# Substitutions in a minibinder against a Streptomyces BetR domain-containing protein

The target was a BetR domain-containing protein from Streptomyces, of which the sequence used may represent one domain. Its binding site was largely helical, with a nonpolar patch bordered by polar and charged side chains.

Target sequence: MSSLSGRLRASIAAVMFQTGQTQRDLALVLGVTQGQVSRRQTGTASWSLQDCEVLAAHWGIDPLDLLAGPTQATEALPAREQTS

Starting minibinder, 94 residues: SAEEVKEFIEELAEFYDPNNPRSVKIEAFATAQVIIEDLLEDDDIDLDEIDEIFDALEEELTGIMEEYGVSKKDRKEFKRFLKKAKKEVKKKKA

The predicted pose of the binder on its target:
């Protein structure tokens, strides 16, 4: 399987946890259902490049940082806020 | 499906940065949170399956965290997080 696809999944999950966002939050951002987000997170469906671009814009980071992996994606986030 | 959870964890763990224990901690919590949210939305899951899933989360993720050098303090924090999450999931399903 594509290592890029798995890396993107890990990055999205890590950023969601760091920012405190839920599957419902991403569903609203992407214009899809929560179930479609869940399937993309668990690997039953894949995240598209368009999904990556939309989410990166939502979080204010470069889409290439999401594609690079969870460490680079979380480090790219704007000045750290507490997750509470 | 505890077996599916183990496969999911192993897939994501391939992308954890073994040289960055702080990042590995975040990734382990994030991985668990994905599964916890899925459980909260599943109206048909029974309590025995919930126990099996949380056992898999703890076993697999703490093992990976230990392997990659995450501190014992942080691994205990993760275990407490899972314990609280399991109570909340079971409470919602009761």
């Amino acid at each position: 399987m594509s290592s890029l696809s798995g890396r993107l999944r890990a990055s999205i999950a890590a950023v969601m946890f760091q920012t405190g966002q839920t599957q419902r939050d991403l569903a609203l951002v992407l214009g899809v259902t929560q179930g479609q987000v869940s399937r993309r997170q668990t690997g039953t469906a894949s995240w598209s490049l368009q999904d990556c671009e939309v989410l990166a814009a939502h979080w204010g980071i470069d889409p290439l940082d999401l594609l690079a992996g969870p460490t680079q994606a979380t480090e790219a986030l704007p000045a750290r806020e507490q997750t509470s | 499906s505890a077996e599916e959870v183990k496969e999911f964890i192993e897939e994501l763990a391939e992308f954890y940065d073994p040289n960055n224990p702080r990042s590995v901690k975040i990734e382990a919590f994030a991985t668990a949170q994905v599964i916890i949210e899925d459980l909260l939305e599943d109206d048909d899951i029974d309590l025995d399956e919930i126990d099996e899933i949380f056992d898999a989360l703890e076993e697999e993720l703490t093992g990976i965290m230990e392997e990659y050098g995450v501190s014992k303090k942080d691994r205990k924090e993760f275990k407490r997080f899972l314990k609280k999450a399991k109570k909340e999931v079971k409470k919602k399903k009761a």

All structures and effects on binding were computed, not measured.

In the starting binder's first helix, Phe8 lay against target Thr42, Glu11 formed a salt bridge with target Arg9, Leu12 touched target Arg9 and Ala10, and Phe15 covered target Ser3, Gly6 and Arg7. In its second helix, Ser23 hydrogen-bonded to target Thr71, Phe29 met target Phe17, and Ala30 sat against target Ala13 and Phe17. Each mutant was compared with the template, meaning the best design up to that point. Residues belong to the binder unless marked as the target's.

## Leu12 to Met and Ala30 to Gln

Substituting Leu12 to Met and Ala30 to Gln made predicted binding far weaker, and the starting design remained the template. No reliable bound arrangement emerged. A long, polar glutamine may have fitted poorly where alanine's methyl group had met target Ala13 and Phe17, but this mutant did not separate the two substitutions.

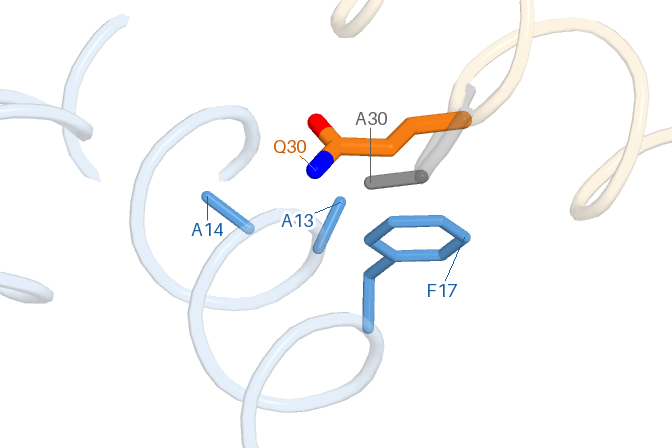
Ala30 to Gln beside target Ala13, Ala14 and Phe17, with the old side chain gray, the new one orange and target residues blue. Each close-up shows one of several predicted models, with close polar atoms joined by dashes; the text goes by what most predictions agree on, which may be fewer bonds.

## Asp38 to Asn

The Asp38 to Asn mutant was superior by the score and became the template. Aspartate had only grazed target Ser38, whereas asparagine hydrogen-bonded to both target Gln23 and Ser38. An amide can donate as well as accept hydrogen bonds, which probably suited these neutral partners. Elsewhere, Glu37 gained a bond to the backbone of target Gln23, Ala30 reached target Ala14, and Phe81 met target Phe17.

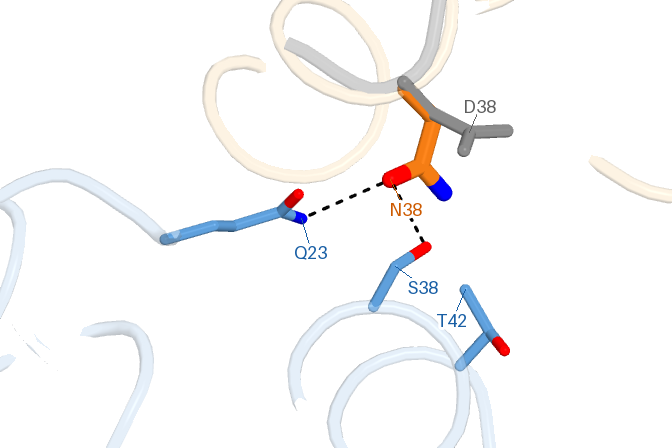
Asp38 to Asn with target Gln23, Ser38 and Thr42.

## Arg22 to Leu and Ile26 to Leu

Arg22 to Leu with Ile26 to Leu was far inferior by the score and was discarded. Both original residues, in the second helix, had made only glancing contact, Arg22 with target Gln82 and Ile26 with target Ala14, Phe17, Gln18 and Thr74. The mutant could not be placed confidently on the target, a result these marginal contacts did not explain.

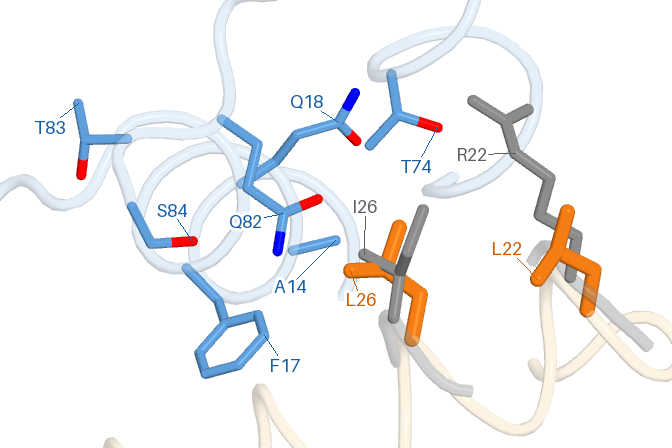
Arg22 to Leu and Ile26 to Leu near target Ala14, Phe17, Gln18, Thr74 and Gln82.

## Glu37 to Asp

Predicted binding was weaker after Glu37 to Asp, so glutamate was retained. Aspartate still touched target Gln23 but lost the bond to its backbone and the contact with target Thr22. Neighbouring Asn38 also lost its bond to target Gln23, although Glu11 gained contact with target Met1. Since the charge was unchanged, shorter reach was the likely cause.

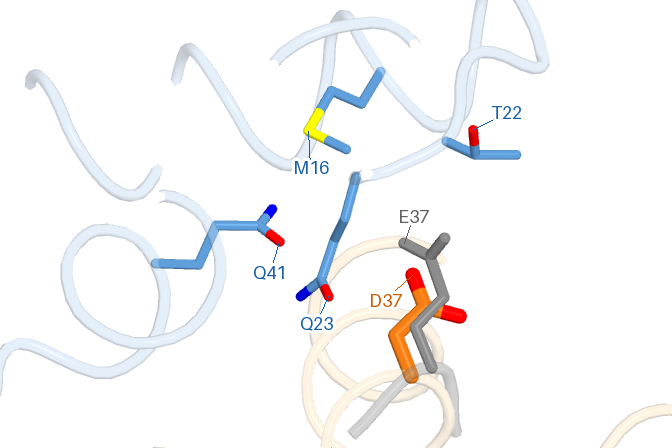
Glu37 to Asp with target Met16, Thr22, Gln23 and Gln41.

## Glu37 to Asn

Glu37 to Asn gave much weaker predicted binding and was not kept. Glutamate had rested against target Thr22 and Gln23, but asparagine yielded no dependable complex. It is about as short as aspartate and also lacks the charge, suggesting that both length and charge mattered here.

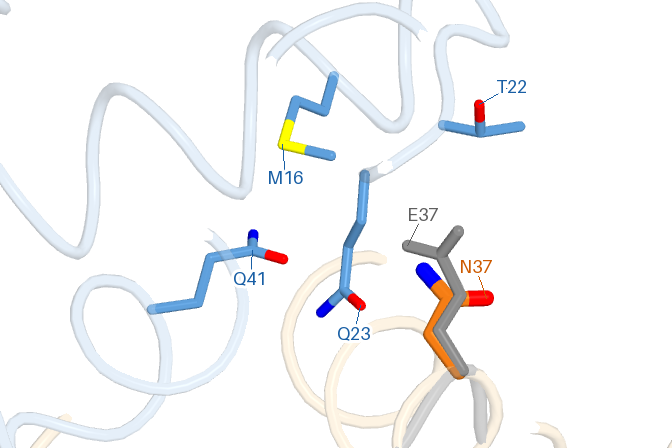
Glu37 to Asn with target Met16, Thr22, Gln23 and Gln41.

## Phe29 to Met and Glu41 to Tyr

Together, Phe29 to Met and Glu41 to Tyr made predicted binding stronger, and both entered the template. Methionine preserved the contact with target Phe17, tyrosine preserved that with target Gln34, and the loop residue Asp17 gained a hydrogen bond to target Thr71. A flexible methionine may have settled better against the target ring, or tyrosine may have offered the glutamine a broader surface; neither could be credited alone.

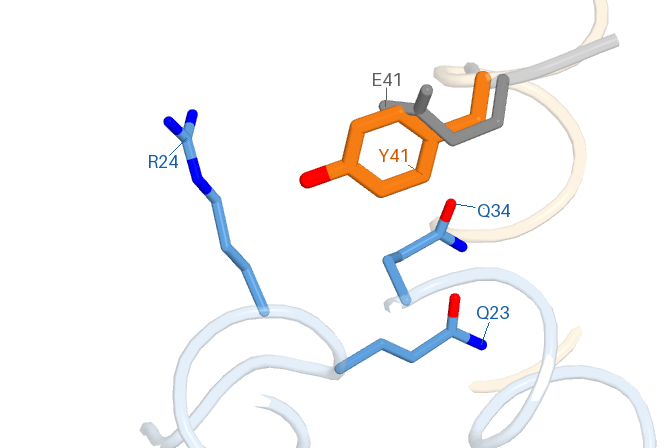
Glu41 to Tyr with target Gln23, Arg24 and Gln34.

## Phe15 to Tyr and Met29 to Phe

The mutant combining Phe15 to Tyr with Met29 to Phe was about equal by the score, leaving the template unchanged. Tyrosine covered target Ser3, Gly6 and Arg7 as phenylalanine had, and position 29 stayed against target Phe17. The bond from Asp17 to target Thr71 disappeared. Either both substitutions were nearly neutral or their effects cancelled.

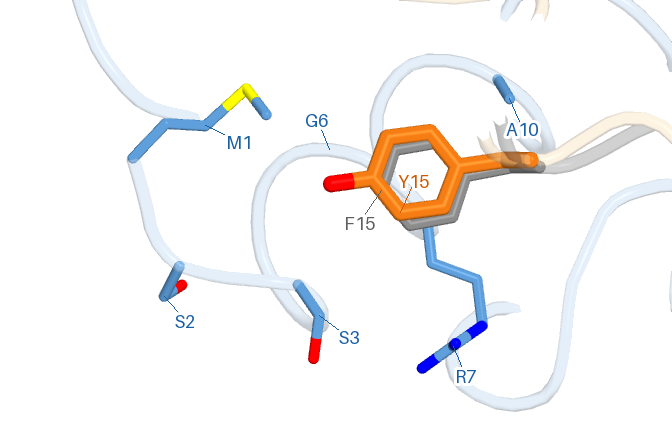
Phe15 to Tyr near target Ser3, Gly6, Arg7 and Ala10.

## Glu27 to Ile and Ala30 to Tyr

With Glu27 to Ile and Ala30 to Tyr, predicted binding was far weaker, and neither was adopted. Glu27 had touched target Pro70 and hydrogen-bonded to target Thr71, but the mutant had no trustworthy placement for comparison. A tyrosine ring plausibly overfilled alanine's space against target Ala13 and Phe17, although the isoleucine may also have contributed.

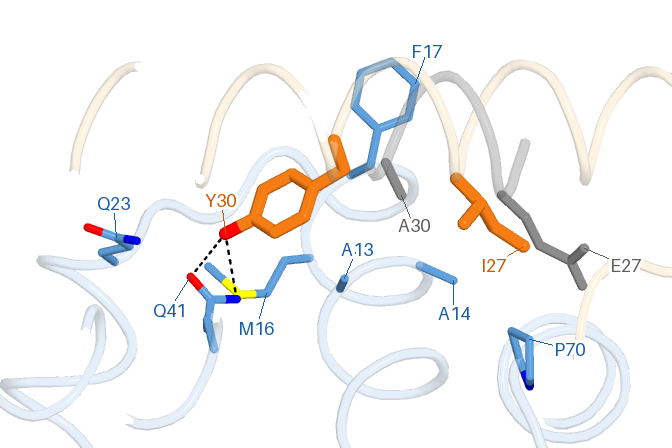
Glu27 to Ile and Ala30 to Tyr near target Ala13, Ala14, Phe17 and Pro70.

## Phe15 to Tyr and Glu27 to Leu

Phe15 to Tyr paired with Glu27 to Leu proved superior by the score, and both were carried forward. Tyr15 still covered target Gly6 and Arg7, now also reached target Ser2, Ala10 and Pro70, and hydrogen-bonded to the backbone of target Ser3. Leu27 exchanged glutamate's contacts with target Pro70 and Thr71 for one with target Ala10. Ile26 also settled against target Ala14, while Leu12 left target Arg9.

Tyrosine had not made these extra contacts in the earlier mutant that retained Glu27. The two new residues may therefore have cooperated, forming a nonpolar cluster around target Ala10.

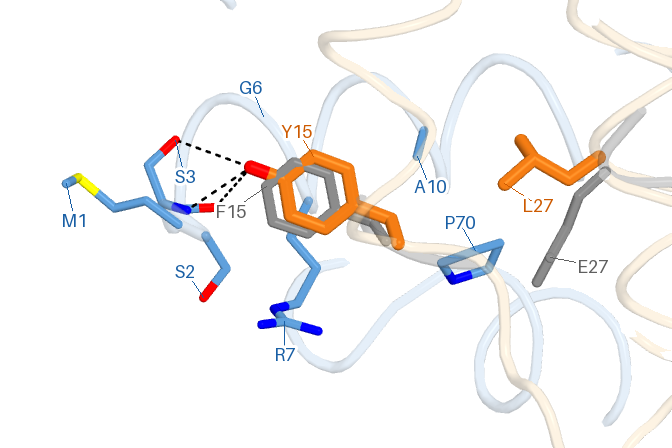
Phe15 to Tyr and Glu27 to Leu near target Ser2, Ser3, Gly6, Arg7, Ala10 and Pro70.

## Ser23 to Ala

The Ser23 to Ala mutant was inferior by the score, and serine stayed. Alanine still touched target Thr71 but lacked the hydroxyl to bond with it. Two loop hydrogen bonds also vanished, from Asp17 to target Thr71 and from Asn20 to target Glu75. Serine thus appeared to support a small polar network, whose loss was not offset by a new contact between Leu27 and target Pro70.

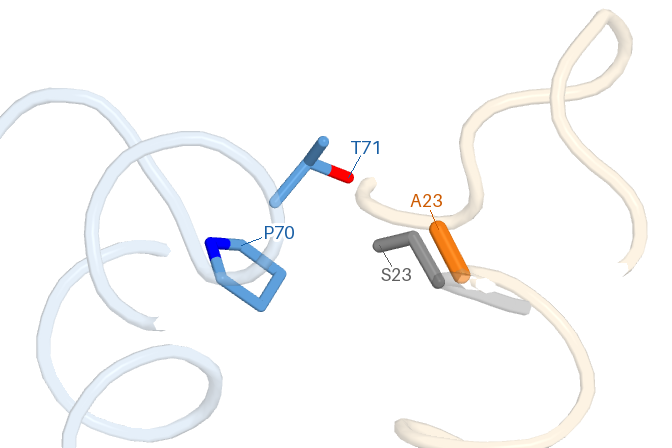
Ser23 to Ala with target Pro70 and Thr71.

## Phe8 to Glu and Met29 to Ile

Predicted binding became far weaker with Phe8 to Glu and Met29 to Ile, and the template stood. The bound position was too uncertain to interpret. Glutamate put a charge where a ring had covered target Thr42, while the beta-branched isoleucine may have fitted less easily than methionine against target Phe17. Either could have been responsible.

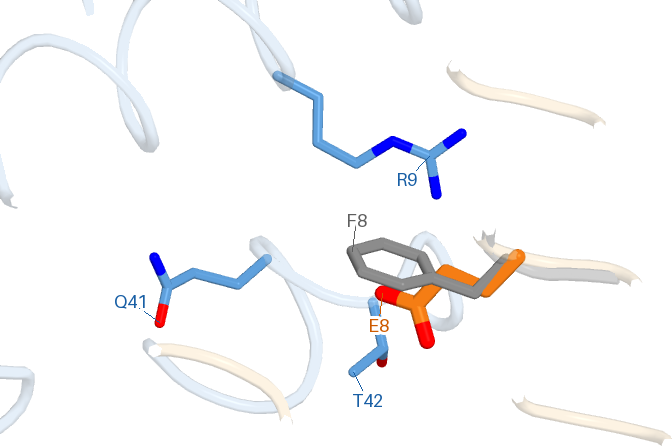
Phe8 to Glu, with the mutant laid onto the template's pose, near target Arg9, Gln41 and Thr42.

## Glu11 to Met and Ala30 to Pro

Glu11 to Met with Ala30 to Pro was greatly inferior by the score and was set aside. Methionine lost the salt bridge to target Arg9 and merely brushed target Thr42. Proline contacted target Ala13, Ala14 and Phe17, but it lacks a backbone amide hydrogen and may have distorted the second helix. Both loop hydrogen bonds were lost, as was the contact of Tyr15 with target Ala10, although Arg22 gained a salt bridge to target Glu75.

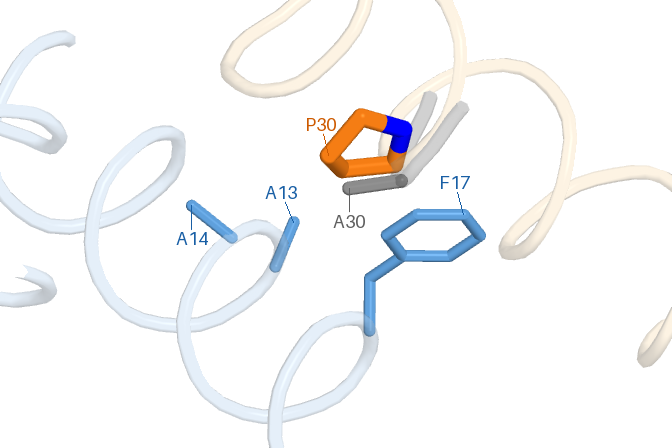
Ala30 to Pro with target Ala13, Ala14 and Phe17.

## Glu11 to Met and Glu14 to Lys

Combining Glu11 to Met and Glu14 to Lys left predicted binding much weaker, so both glutamates remained. Methionine lay against target Arg9 but could not pair with its charge. Glu14 had touched target Met1 and bonded to the backbone of target Met1 and Ser2, whereas lysine found no lasting partner. Asp17 also lost its bond to target Thr71. This region of the target seemed to prefer acidic partners, though each position's share was unresolved.

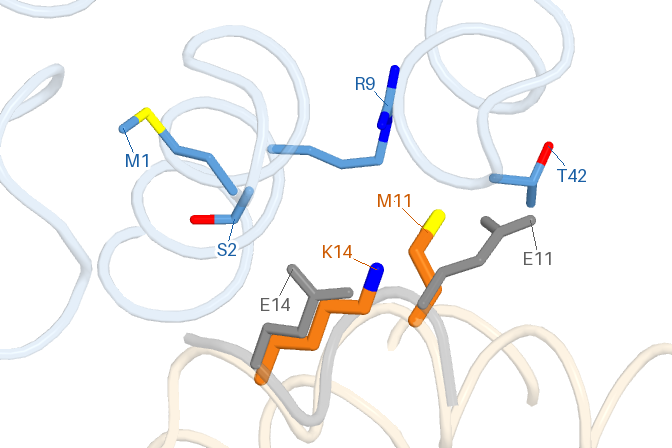
Glu11 to Met and Glu14 to Lys with target Met1, Ser2, Arg9 and Thr42.

## Tyr15 to Leu and Met29 to Trp

The mutant bearing Tyr15 to Leu and Met29 to Trp was far inferior by the score and was dropped. Leucine kept contact with target Ser2, Arg7 and Pro70 but lost target Gly6, Ala10 and the bond to target Ser3. Tryptophan remained on target Phe17, Tyr41 gained target Gly35, and Asp17 lost its bond to target Thr71. Reduced coverage at position 15 was a plausible cause, as was added bulk at 29.

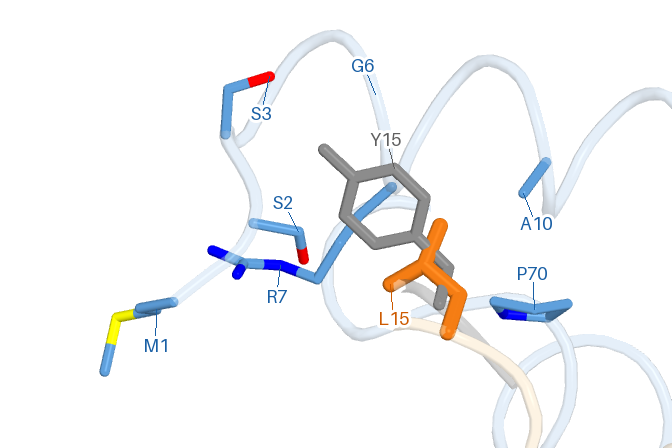
Tyr15 to Leu near target Ser2, Ser3, Gly6, Arg7, Ala10 and Pro70.

## Arg22 to Lys

Arg22 to Lys left predicted binding essentially unchanged, and the template kept arginine. Arginine had only skimmed target Gln18, and lysine made no persistent contact, consistent with a charge-preserving exchange at the rim of the interface.

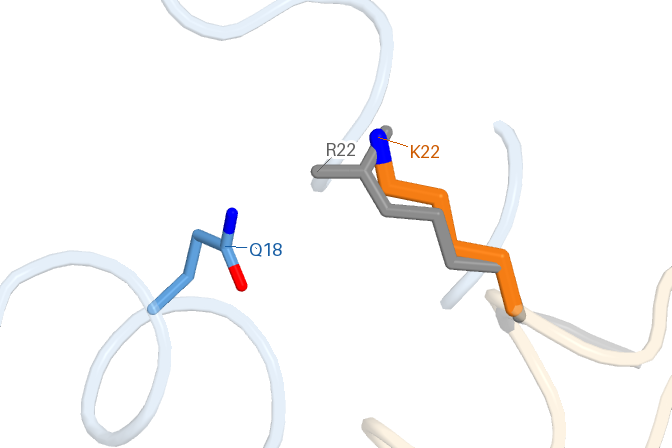
Arg22 to Lys with target Gln18.

## Phe8 to Arg and Ala30 to Leu

Phe8 to Arg together with Ala30 to Leu produced far weaker predicted binding, and neither was retained. No credible complex was obtained. Arginine introduced a charge where phenylalanine had met target Thr42, and leucine, although nonpolar, may have been too large beside target Ala13 and Phe17.

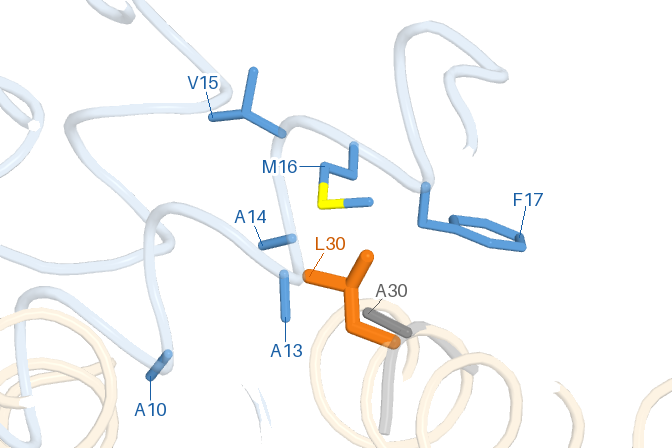
Ala30 to Leu, with the mutant laid onto the template's pose, near target Ala10, Ala13, Ala14 and Phe17.

## Leu12 to Met and Lys93 to His

Leu12 to Met with Lys93 to His was superior by the score and became the template. Methionine touched target Ala10 as leucine had, and Leu27 gained contact with target Pro70. Position 93, in the fourth helix, had no stable target contact before or after. Subtle repacking around methionine was possible, but the contacts did not settle the cause. Its acceptance here suggested that Ala30 to Gln had been the damaging substitution in the first mutant.

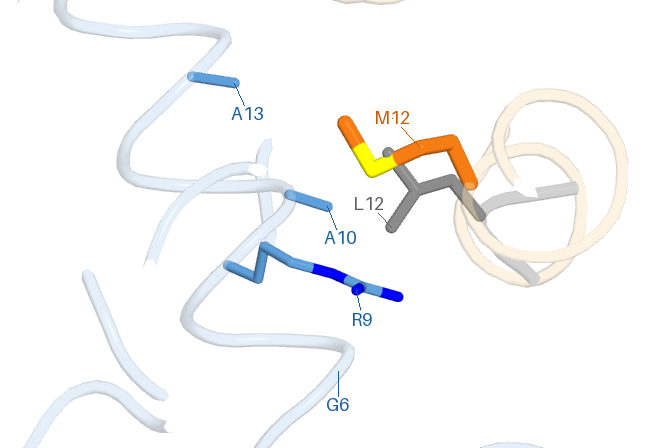
Leu12 to Met with target Gly6, Arg9, Ala10 and Ala13.

## The resulting design and the target's preferences

This last template was the best design overall, far superior to the start by the score and with a confidently predicted interface. It carried Leu12 to Met, Phe15 to Tyr, Glu27 to Leu, Phe29 to Met, Asp38 to Asn, Glu41 to Tyr and Lys93 to His.

Final sequence: SAEEVKEFIEEMAEYYDPNNPRSVKILAMATAQVIIENLLYDDDIDLDEIDEIFDALEEELTGIMEEYGVSKKDRKEFKRFLKKAKKEVKKKHA

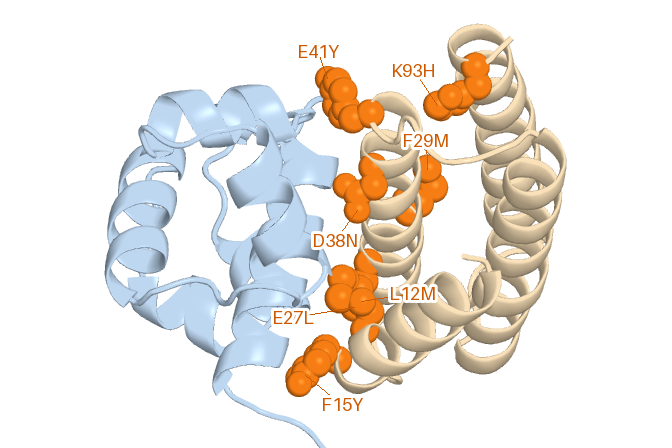
The final complex, with the target pale blue, the binder pale orange and side chains that differ from the start as orange spheres.

The predictions favored a close-fitting nonpolar centre, with Met12, Tyr15 and Leu27 around target Ala10, and Ile26, Met29 and a small Ala30 over target Ala13, Ala14 and Phe17. Around it they favored acidic Glu11 and Glu14 facing target Arg9 and the target's amino terminus, and aromatic Phe8 and Tyr41 against target Thr42 and Gln34. Single substitutions gave the clearest evidence, supporting a hydroxyl at 23 for target Thr71, a full-length glutamate at 37 for target Thr22 and Gln23, and a neutral amide at 38 for target Gln23 and Ser38.

The predictions disfavored shortening Glu37 or removing the Ser23 hydroxyl. On the less direct evidence of paired substitutions, they also argued against larger residues or proline at 30, charge at 8, leucine at 15, leucines at 22 and 26 together, and loss of the acids at 11 and 14.